Side-chain swaps in an antibody Fv designed against a Nocardiopsis DUF4873 protein

The target was a DUF4873 domain-containing protein from Nocardiopsis: MSGMGDDEEEYRGPVTLVFDGRPVEAEAFIAGHFDPLTGAYAWVGRVGPHPGVAAEYDAGNTAVLVRTPEGHEGAGRLTDRNVWGGHRLQGTGAPPFAVPVVDPAED

The starting Fv, with heavy (HC) and light (LC) chains each numbered sequentially, was: VH: EVQLVESGGGLVQPGGSLRLSCAASGFTLRNSDIHWVRQATGKGLEWVSGINPLGNIAYPDSVKGRFTISRENAKNSLYLQMNSLRAGDTAVYYCARDFDDLNLIPFAMEVWGQGTTVTVSS VL: DIQMTQSPSTLSASVGDRVTITCRASQSVSNKLAWYQQKPGKAPKLLIYKASNLQSGVPSRFSGSGSGTEFTLTISSLQPDDFATYYCKQHKKLETFGQGTKVEIK

In silico complex, binder last:
């Protein structure tokens, strides 16, 4: 048992980032957890340095749909650039990776 | 407890090579941005190399081409291979972990080892 | 490369004084700046990250301000434990430390 909250789930690998219909292939490291304060799943990660992602971020196009090869999708936002030239990624709701399903009727 | 422990320092002649190690405990090293930082006696801090969870690596011009950072995930350890050493490389070498509180976004070096001393002298 | 210049290089102060250390970047680093404290023979300790955020466990008498090219670390009422050397560090383009500011007892 991992303490007082939900277990952390994570994904490391290739992603497709879609900016207003424009796909960009990149690498990402993403992790998430259920946030009991907001009642929603929260996920954060980083996208590795990529010129196409940097161009979108610099243009102010920070809203992004994130896809992983397994077909999961999550809506997110780029929020910062790191020292490596990569970007911070975060979202709420469905993450772009598999998460164990919790039956909502079991409250 | 989160710890970083450096080792492998010593006396080496100019032109020589030395490999430093940094053993991490209490956290998974490959999930963090982790760096080598050095400090010559009586001098300031100088960043020397860094590696991130995605495997991206960076060096300043002062060591590029001579130093190589690497990570061994099975041993939870970081390494710095130093070649073509010069007197100016004499320093205490620290490894340091960037801040990572589930945001996966580095902001500052929050965890430091106690350092290992490298002396480059004829 | 981005160069970081601290002033003053050395500062003499008494317990209870308000201490101000400045750090200037050769080009904008946005808010990507941290402050560290180092005592002789010890590793640096993080005080402030993202220019103004206080690290957990650091006393509230420490504060950081600024953005872009000019940053300030302030100790509102200097305590005996605060005599040390302070470094700023940018992380916008690679990593660069300032040369340090030594705070000494007057």
């Amino acid at each position: 048992m991992s303490g007082m909250g939900d277990d952390e789930e994570e994904y490391r690998g290739p992603v497709t980032l879609v900016f207003d219909g424009r796909p960009v292939e990149a690498e990402a490291f993403i992790a998430g957890h259920f946030d009991p304060l907001t009642g929603a799943y929260a996920w954060v990660g980083r996208v590795g340095p990529h010129p196409g992602v940097a161009a979108e971020y610099d243009a102010g196009n920070t809203a992004v749909l994130v896809r992983t090869p397994e077909g999961h999708e999550g809506a997110g936002r780029l929020t910062d650039r790191n020292v490596w030239g990569g970007h911070r990624l975060q979202g709420t709701g469905a993450p772009p990776f598999a998460v164990p399903v919790v039956d909502p009727a079991e409250d | 407890e989160v710890q970083l422990v450096e080792s492998g320092g010593g006396l080496v002649q100019p032109g020589g090579s030395l490999r430093l190690s940094c053993a991490a405990s209490g956290f998974t090293l490959r999930n963090s941005d982790i760096h080598w930082v050095r400090q010559a006696t009586g001098k300031g801090l100088e960043w020397v190399s860094g590696i991130n969870p995605l495997g991206n690596i960076a060096y300043p011009d002062s060591v590029k081409g001579r130093f190589t950072i690497s990570r061994e995930n099975a041993k939870n350890s970081l390494y710095l291979q130093m070649n073509s050493l010069r007197a100016g490389d004499t320093a205490v070498y620290y490894c340091a972990r960037d801040f990572d509180d589930l945001n996966l976004i580095p902001f500052a070096m929050e965890v430091w080892g106690q350092g290992t001393t490298v002396t480059v002298s004829s | 490369d981005i160069q970081m210049t601290q002033s003053p290089s050395t500062l003499s102060a008494s317990v209870g004084d308000r201490v101000t250390i400045t750090c200037r970047a050769s080009q904008s680093v946005s808010n990507k700046l941290a402050w560290y404290q180092q005592k002789p023979g010890k590793a640096p300790k993080l005080l402030i990250y993202k220019a103004s955020n206080l690290q957990s466990g650091v006393p509230s008498r420490f504060s950081g301000s600024g953005s872009g090219t000019e940053f300030t670390l302030t100790i509102s009422s200097l305590q005996p434990d605060d005599f040390a050397t302070y470094y700023c560090k940018q992380h916008k383009k690679l990593e660069t430390f300032g040369q340090g500011t030594k705070v000494e007892i007057k």

All structures and binding effects described here were predicted by computation, and none was measured at the bench.

The first mutant, HC p.Asn31Met, was predicted to be damaging. In CDR-H1, Asn31 had hydrogen-bonded to target Arg12 and rested against target Phe29. Methionine kept the contact with the ring but gave up the hydrogen bond, and HC Pro53 lost its packing on target Arg46. The small polar amide probably supplied something that a greasy chain could not.

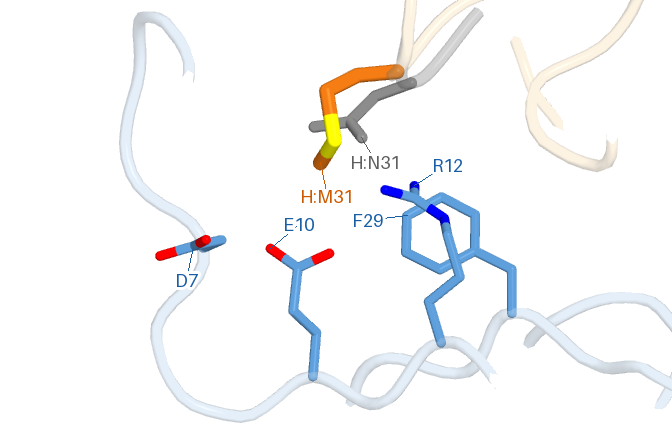
HC p.Asn31Met beside target Arg12 and Phe29, with the old side chain gray, the new one orange and target residues blue. These views use one predicted model apiece and draw its polar contacts as dashes; the discussion ignores those that don't recur across predictions.

HC p.Asn56Tyr/p.Asn103Val/p.Ile105Tyr, again made from the starting design, reduced predicted binding. In CDR-H2, Tyr56 reached target Gly48 as well as Pro49. In CDR-H3, Val103 stayed marginal, while Tyr105 made a new hydrogen bond to target Asn82 and leaned on target Arg88. These added contacts did not explain the loss.

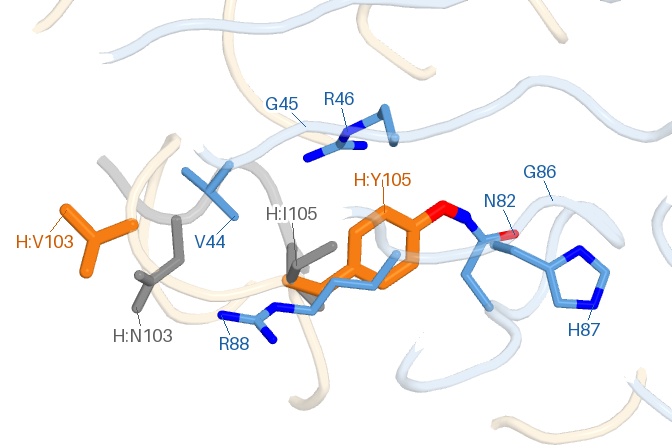
HC p.Asn103Val/p.Ile105Tyr with target Val44, Asn82 and Arg88.

HC p.Asn31Ser/p.Asp33Leu/p.Leu104Phe gave a large predicted loss, and the Fv could not be placed reliably on the target. Asp33 in CDR-H1 had formed a salt bridge with target Arg46 and a hydrogen bond to target Trp84, neither of which a leucine side chain can make. That was a plausible cause, although both other swaps altered residues touching target Phe29.

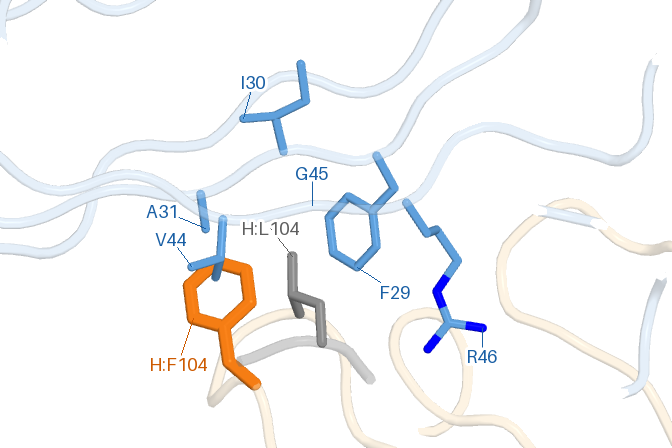
HC p.Leu104Phe laid onto the earlier pose, near target Phe29, Ala31 and Val44.

With HC p.Leu54Phe/p.Leu104Lys and LC p.Leu94Thr, predicted binding was essentially unchanged. Phe54 in CDR-H2 spread onto target Glu27, Val47 and Gly48 but left Phe29. HC Lys104 also lost the contact with that target ring, and LC Thr94 only grazed target Val83, as leucine had. Gains and losses may have cancelled, and the starting design was retained.

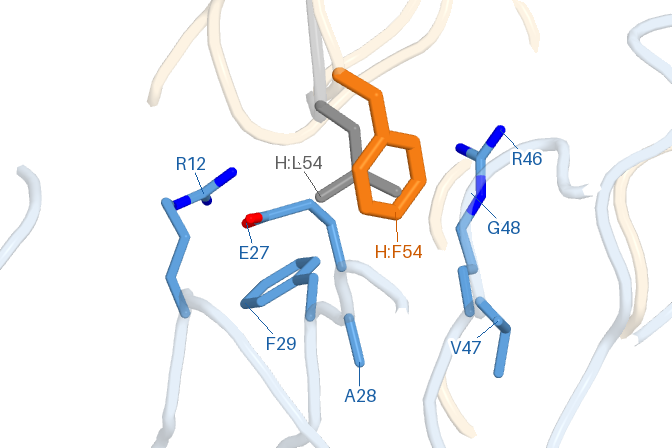
HC p.Leu54Phe with target Glu27, Ala28, Phe29, Arg46 and Gly48.

HC p.Asn31Gln/p.Gly50Met with LC p.Leu94Trp was predicted to be strongly damaging. HC Gln31 lost the hydrogen bond to target Arg12 despite keeping an amide, suggesting that length mattered there. HC Met50 and LC Trp94 both settled against target Trp84, while HC His35 lost its contact with it. The added bulk may have disturbed the fit around that indole.

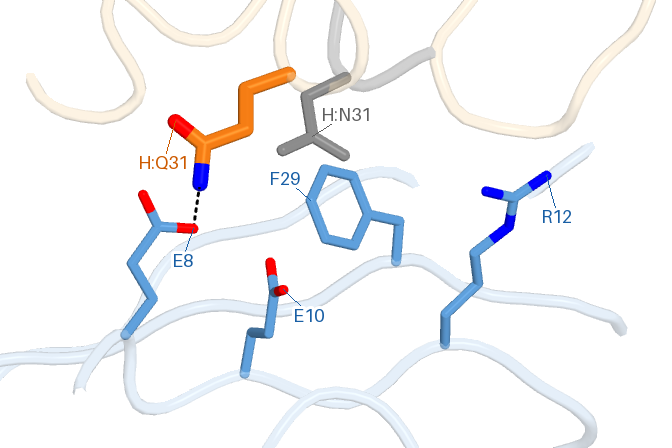
HC p.Asn31Gln near target Glu10, Arg12 and Phe29.

For HC p.Gly50Val/p.Asn52Leu/p.Ile57Trp, predicted binding was sharply reduced, and no dependable pose emerged. All three CDR-H2 positions had bordered target Trp84, with Asn52 lying directly against it. Crowding was again a reasonable guess, but no single swap could be blamed.

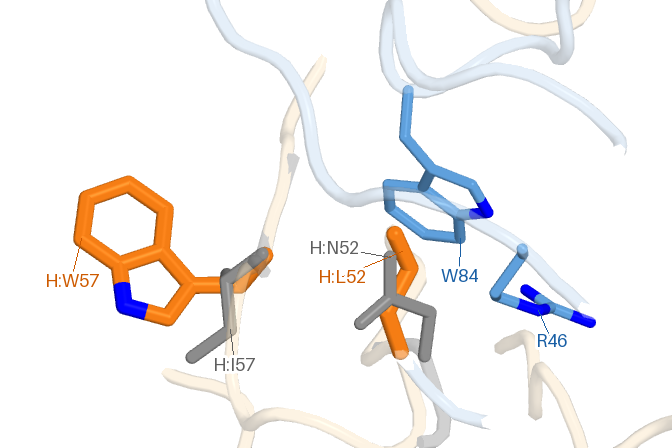
HC p.Asn52Leu/p.Ile57Trp superimposed on the earlier pose, with target Arg46 and Trp84.

HC p.Asp33Ile/p.Leu102Lys/p.Pro106Trp brought a large predicted loss and left the binding geometry uncertain. The two CDR-H3 residues had made little or no contact, whereas HC Asp33 had paired with target Arg46. Removing that carboxylate while adding a lysine probably suited this arginine-bearing surface poorly.

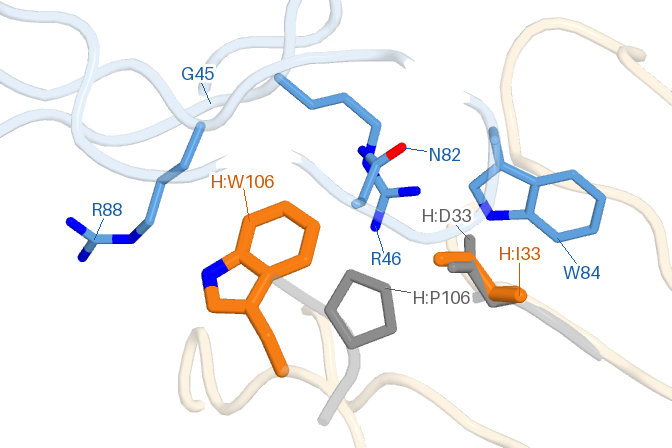
HC p.Asp33Ile/p.Pro106Trp placed on the earlier pose, with target Arg46, Asn82, Trp84 and Arg88.

HC p.Pro53Leu with LC p.Ser30Arg/p.Lys92Asp was predicted to be advantageous. In CDR-H2, Leu53 preserved proline's backbone hydrogen bond to target Arg12 and its packing on target Phe29 and Arg46. In CDR-L1, where serine had made no lasting contact, Arg30 formed a salt bridge with target Asp80 and a hydrogen bond to the backbone of target Arg81, albeit close to that residue's positive charge. LC Asp92 remained peripheral. The new ion pair may have outweighed the hydrogen bonds lost by HC Asp33 and LC Lys32, though it was never tested alone. This mutant became the best design so far.

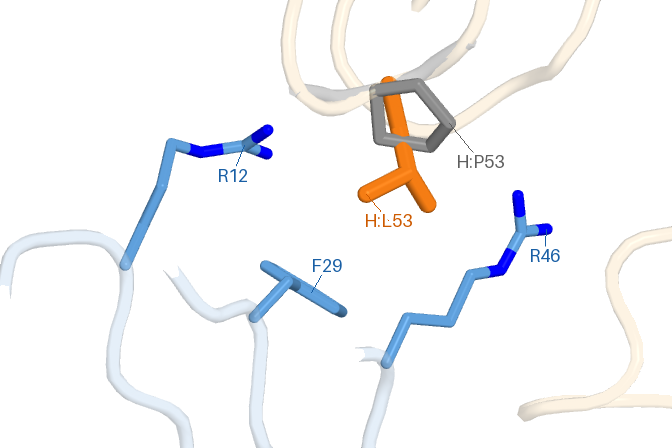
HC p.Pro53Leu with target Arg12, Phe29 and Arg46.

On that background, HC p.Asp33Glu with LC p.Arg30Lys/p.Glu95Met reduced predicted binding. HC Glu33 still paired with target Arg46, but HC Leu53 and Leu54 lost contact with target Arg46 and Phe29, respectively. LC Lys30 scarcely reached target Asp80, and LC Met95 made no persistent contact. Conserving charge was apparently not enough, perhaps because side-chain reach and shape also counted.

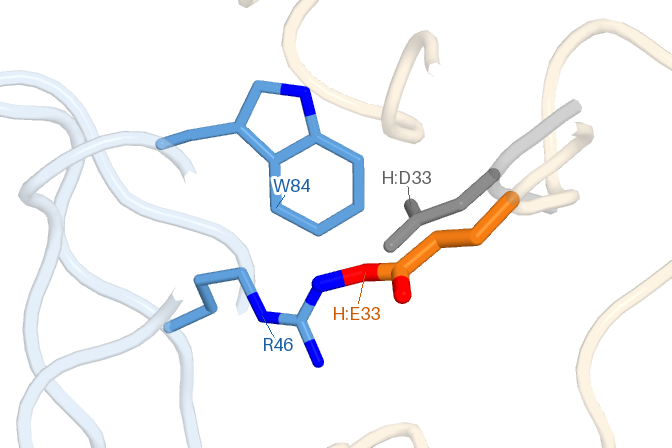
HC p.Asp33Glu beside target Arg46 and Trp84.

The single swap HC p.Ala58Leu gave a predicted gain. Alanine at this CDR-H2 position had only brushed target Trp84, whereas leucine lay against both Val83 and Trp84 in the target loop. HC Asp33 also recovered its hydrogen bond to that tryptophan. Although HC Asn56 and LC His91 gave up contacts with the loop, the larger aliphatic group probably covered its hydrophobic surface better. The swap was carried forward.

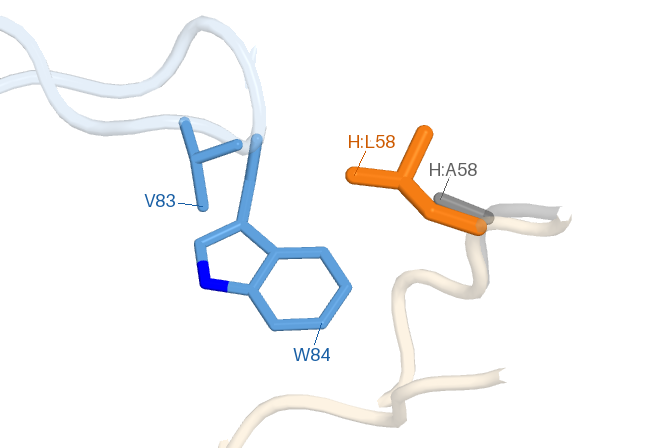
HC p.Ala58Leu with target Val83 and Trp84.

Against this updated design, HC p.Thr28Gln/p.Asp33Gly/p.Leu58Met was predicted to be severely damaging. HC position 28 stayed out of contact, and HC Met58 covered the same target residues as leucine. HC Gly33, however, lost the salt bridge to target Arg46 and nearly all contact with target Trp84, making it the likeliest cause.

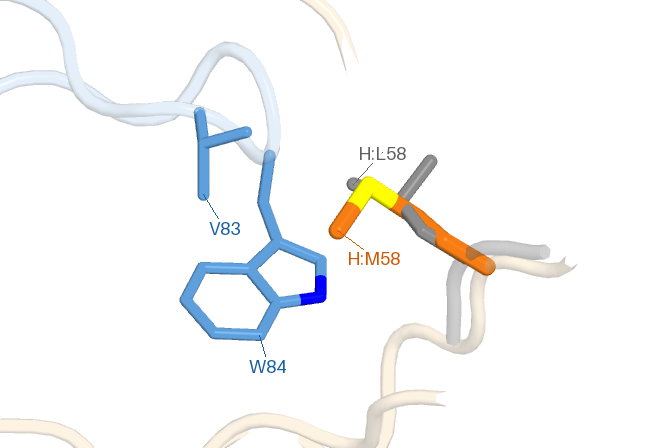
HC p.Leu58Met next to target Val83 and Trp84.

HC p.Gly50Leu with LC p.Asp92Leu/p.Leu94Tyr greatly reduced predicted binding, leaving no trustworthy pose to inspect. The original residues had only skimmed target Val83 and Trp84. Methionine, valine and leucine at HC position 50 had now all accompanied large losses, hinting at little room there, though each had come with other swaps.

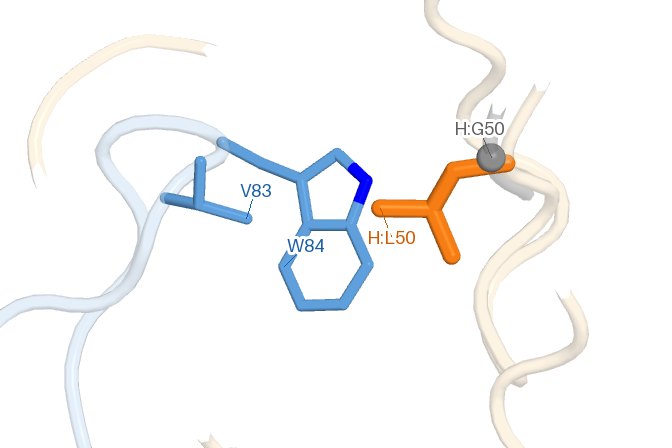
HC p.Gly50Leu overlaid on the earlier pose, with target Val83 and Trp84.

HC p.Asn31Lys/p.Leu54Ser/p.Asp100Glu produced a large predicted loss, and the pose shifted. HC Lys31 traded the hydrogen bond to target Arg12 for a salt bridge with target Glu10. HC Ser54 no longer covered target Ala28 and Phe29, and Glu100 in CDR-H3 lost the salt bridge that aspartate had made with target Arg46. The new ion pair seemingly could not compensate.

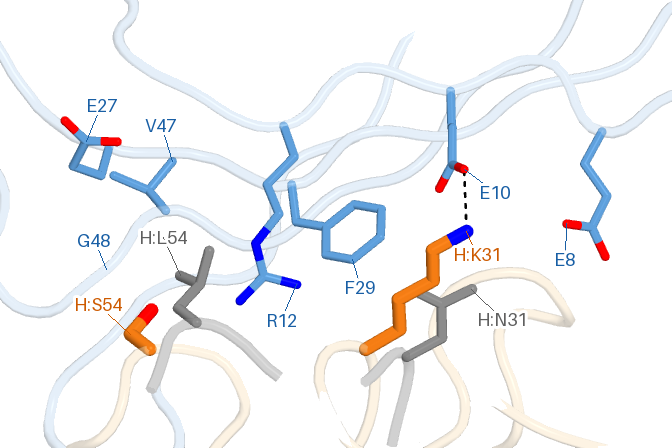
HC p.Asn31Lys/p.Leu54Ser with target Glu10, Arg12, Glu27 and Phe29.

With HC p.Leu29Phe/p.Leu54Phe/p.Leu104Lys, predicted binding was improved, and the mutant became the best design so far. HC Phe54 kept leucine's contacts with target Ala28 and Phe29 and added Glu27, Arg46 and Gly48. HC Phe29 and Lys104 made no lasting contact, but HC Leu102 gained packing on target Ile30 and Arg46. A broad ring plausibly suited this stretch of the target's strands. Still, the same swaps at HC positions 54 and 104 had earlier been merely tolerated, so the gain may have depended on the accompanying swap or the altered background.

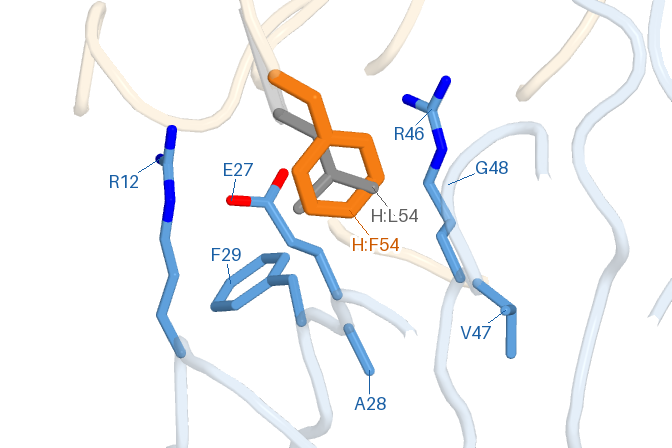
HC p.Leu54Phe among target Glu27, Ala28, Phe29, Arg46 and Gly48.

HC p.Asp33Trp/p.Leu53Trp/p.Leu102Asp was predicted to be highly damaging, and the complex could not be modelled with confidence. HC Leu102 had nestled against target Phe29, Ile30, Ala31, Val44, Gly45 and Arg46, a largely nonpolar patch where a carboxylate would probably be costly to bury. The tryptophans also removed the HC Asp33 charge and added bulk near target Arg46, so any of the three could have contributed.

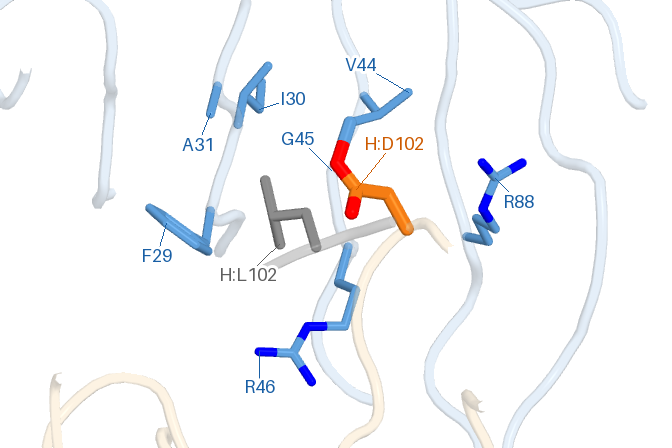
HC p.Leu102Asp laid onto the earlier pose, with target Phe29, Ile30, Ala31, Val44 and Arg46.

The best design overall carried HC p.Leu29Phe/p.Pro53Leu/p.Leu54Phe/p.Ala58Leu/p.Leu104Lys and LC p.Ser30Arg/p.Lys92Asp, with a confidently modelled interface and a large predicted gain over the start. Its sequence was: VH: EVQLVESGGGLVQPGGSLRLSCAASGFTFRNSDIHWVRQATGKGLEWVSGINLFGNILYPDSVKGRFTISRENAKNSLYLQMNSLRAGDTAVYYCARDFDDLNKIPFAMEVWGQGTTVTVSS VL: DIQMTQSPSTLSASVGDRVTITCRASQSVRNKLAWYQQKPGKAPKLLIYKASNLQSGVPSRFSGSGSGTEFTLTISSLQPDDFATYYCKQHDKLETFGQGTKVEIK

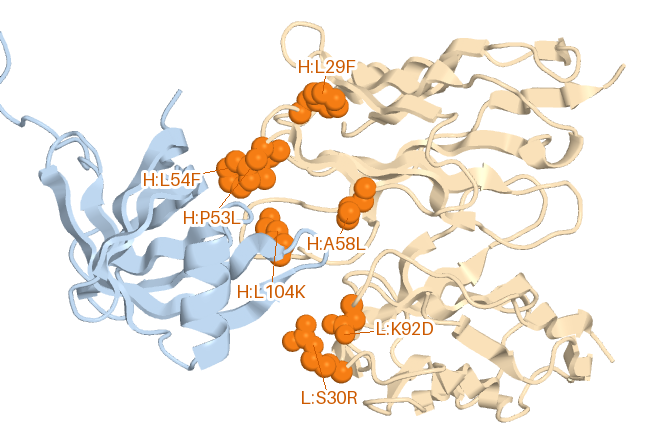
The final complex, with the target pale blue, the binder pale orange and side chains differing from the start as orange spheres.

Taken together, the predictions favored short polar side chains facing the target's arginines: HC Asn31 for Arg12, and HC Asp33 for Arg46 and nearby Trp84. Around these they favored hydrophobic cover, with HC Leu53, Phe54 and Leu102 over the target strands bearing Phe29 and Arg46, and HC Leu58 against target Val83 and Trp84, the only gain traced to a single swap. Target Asp80 was met by LC Arg30 and Lys32, and at position 30 arginine made a salt bridge that lysine did not. The predictions disfavored mutants that replaced HC Asn31 or Asp33, even conservatively, filled the space at HC Gly50, put serine at HC position 54 or placed a charge at HC position 102, although most of those warnings came from combined swaps.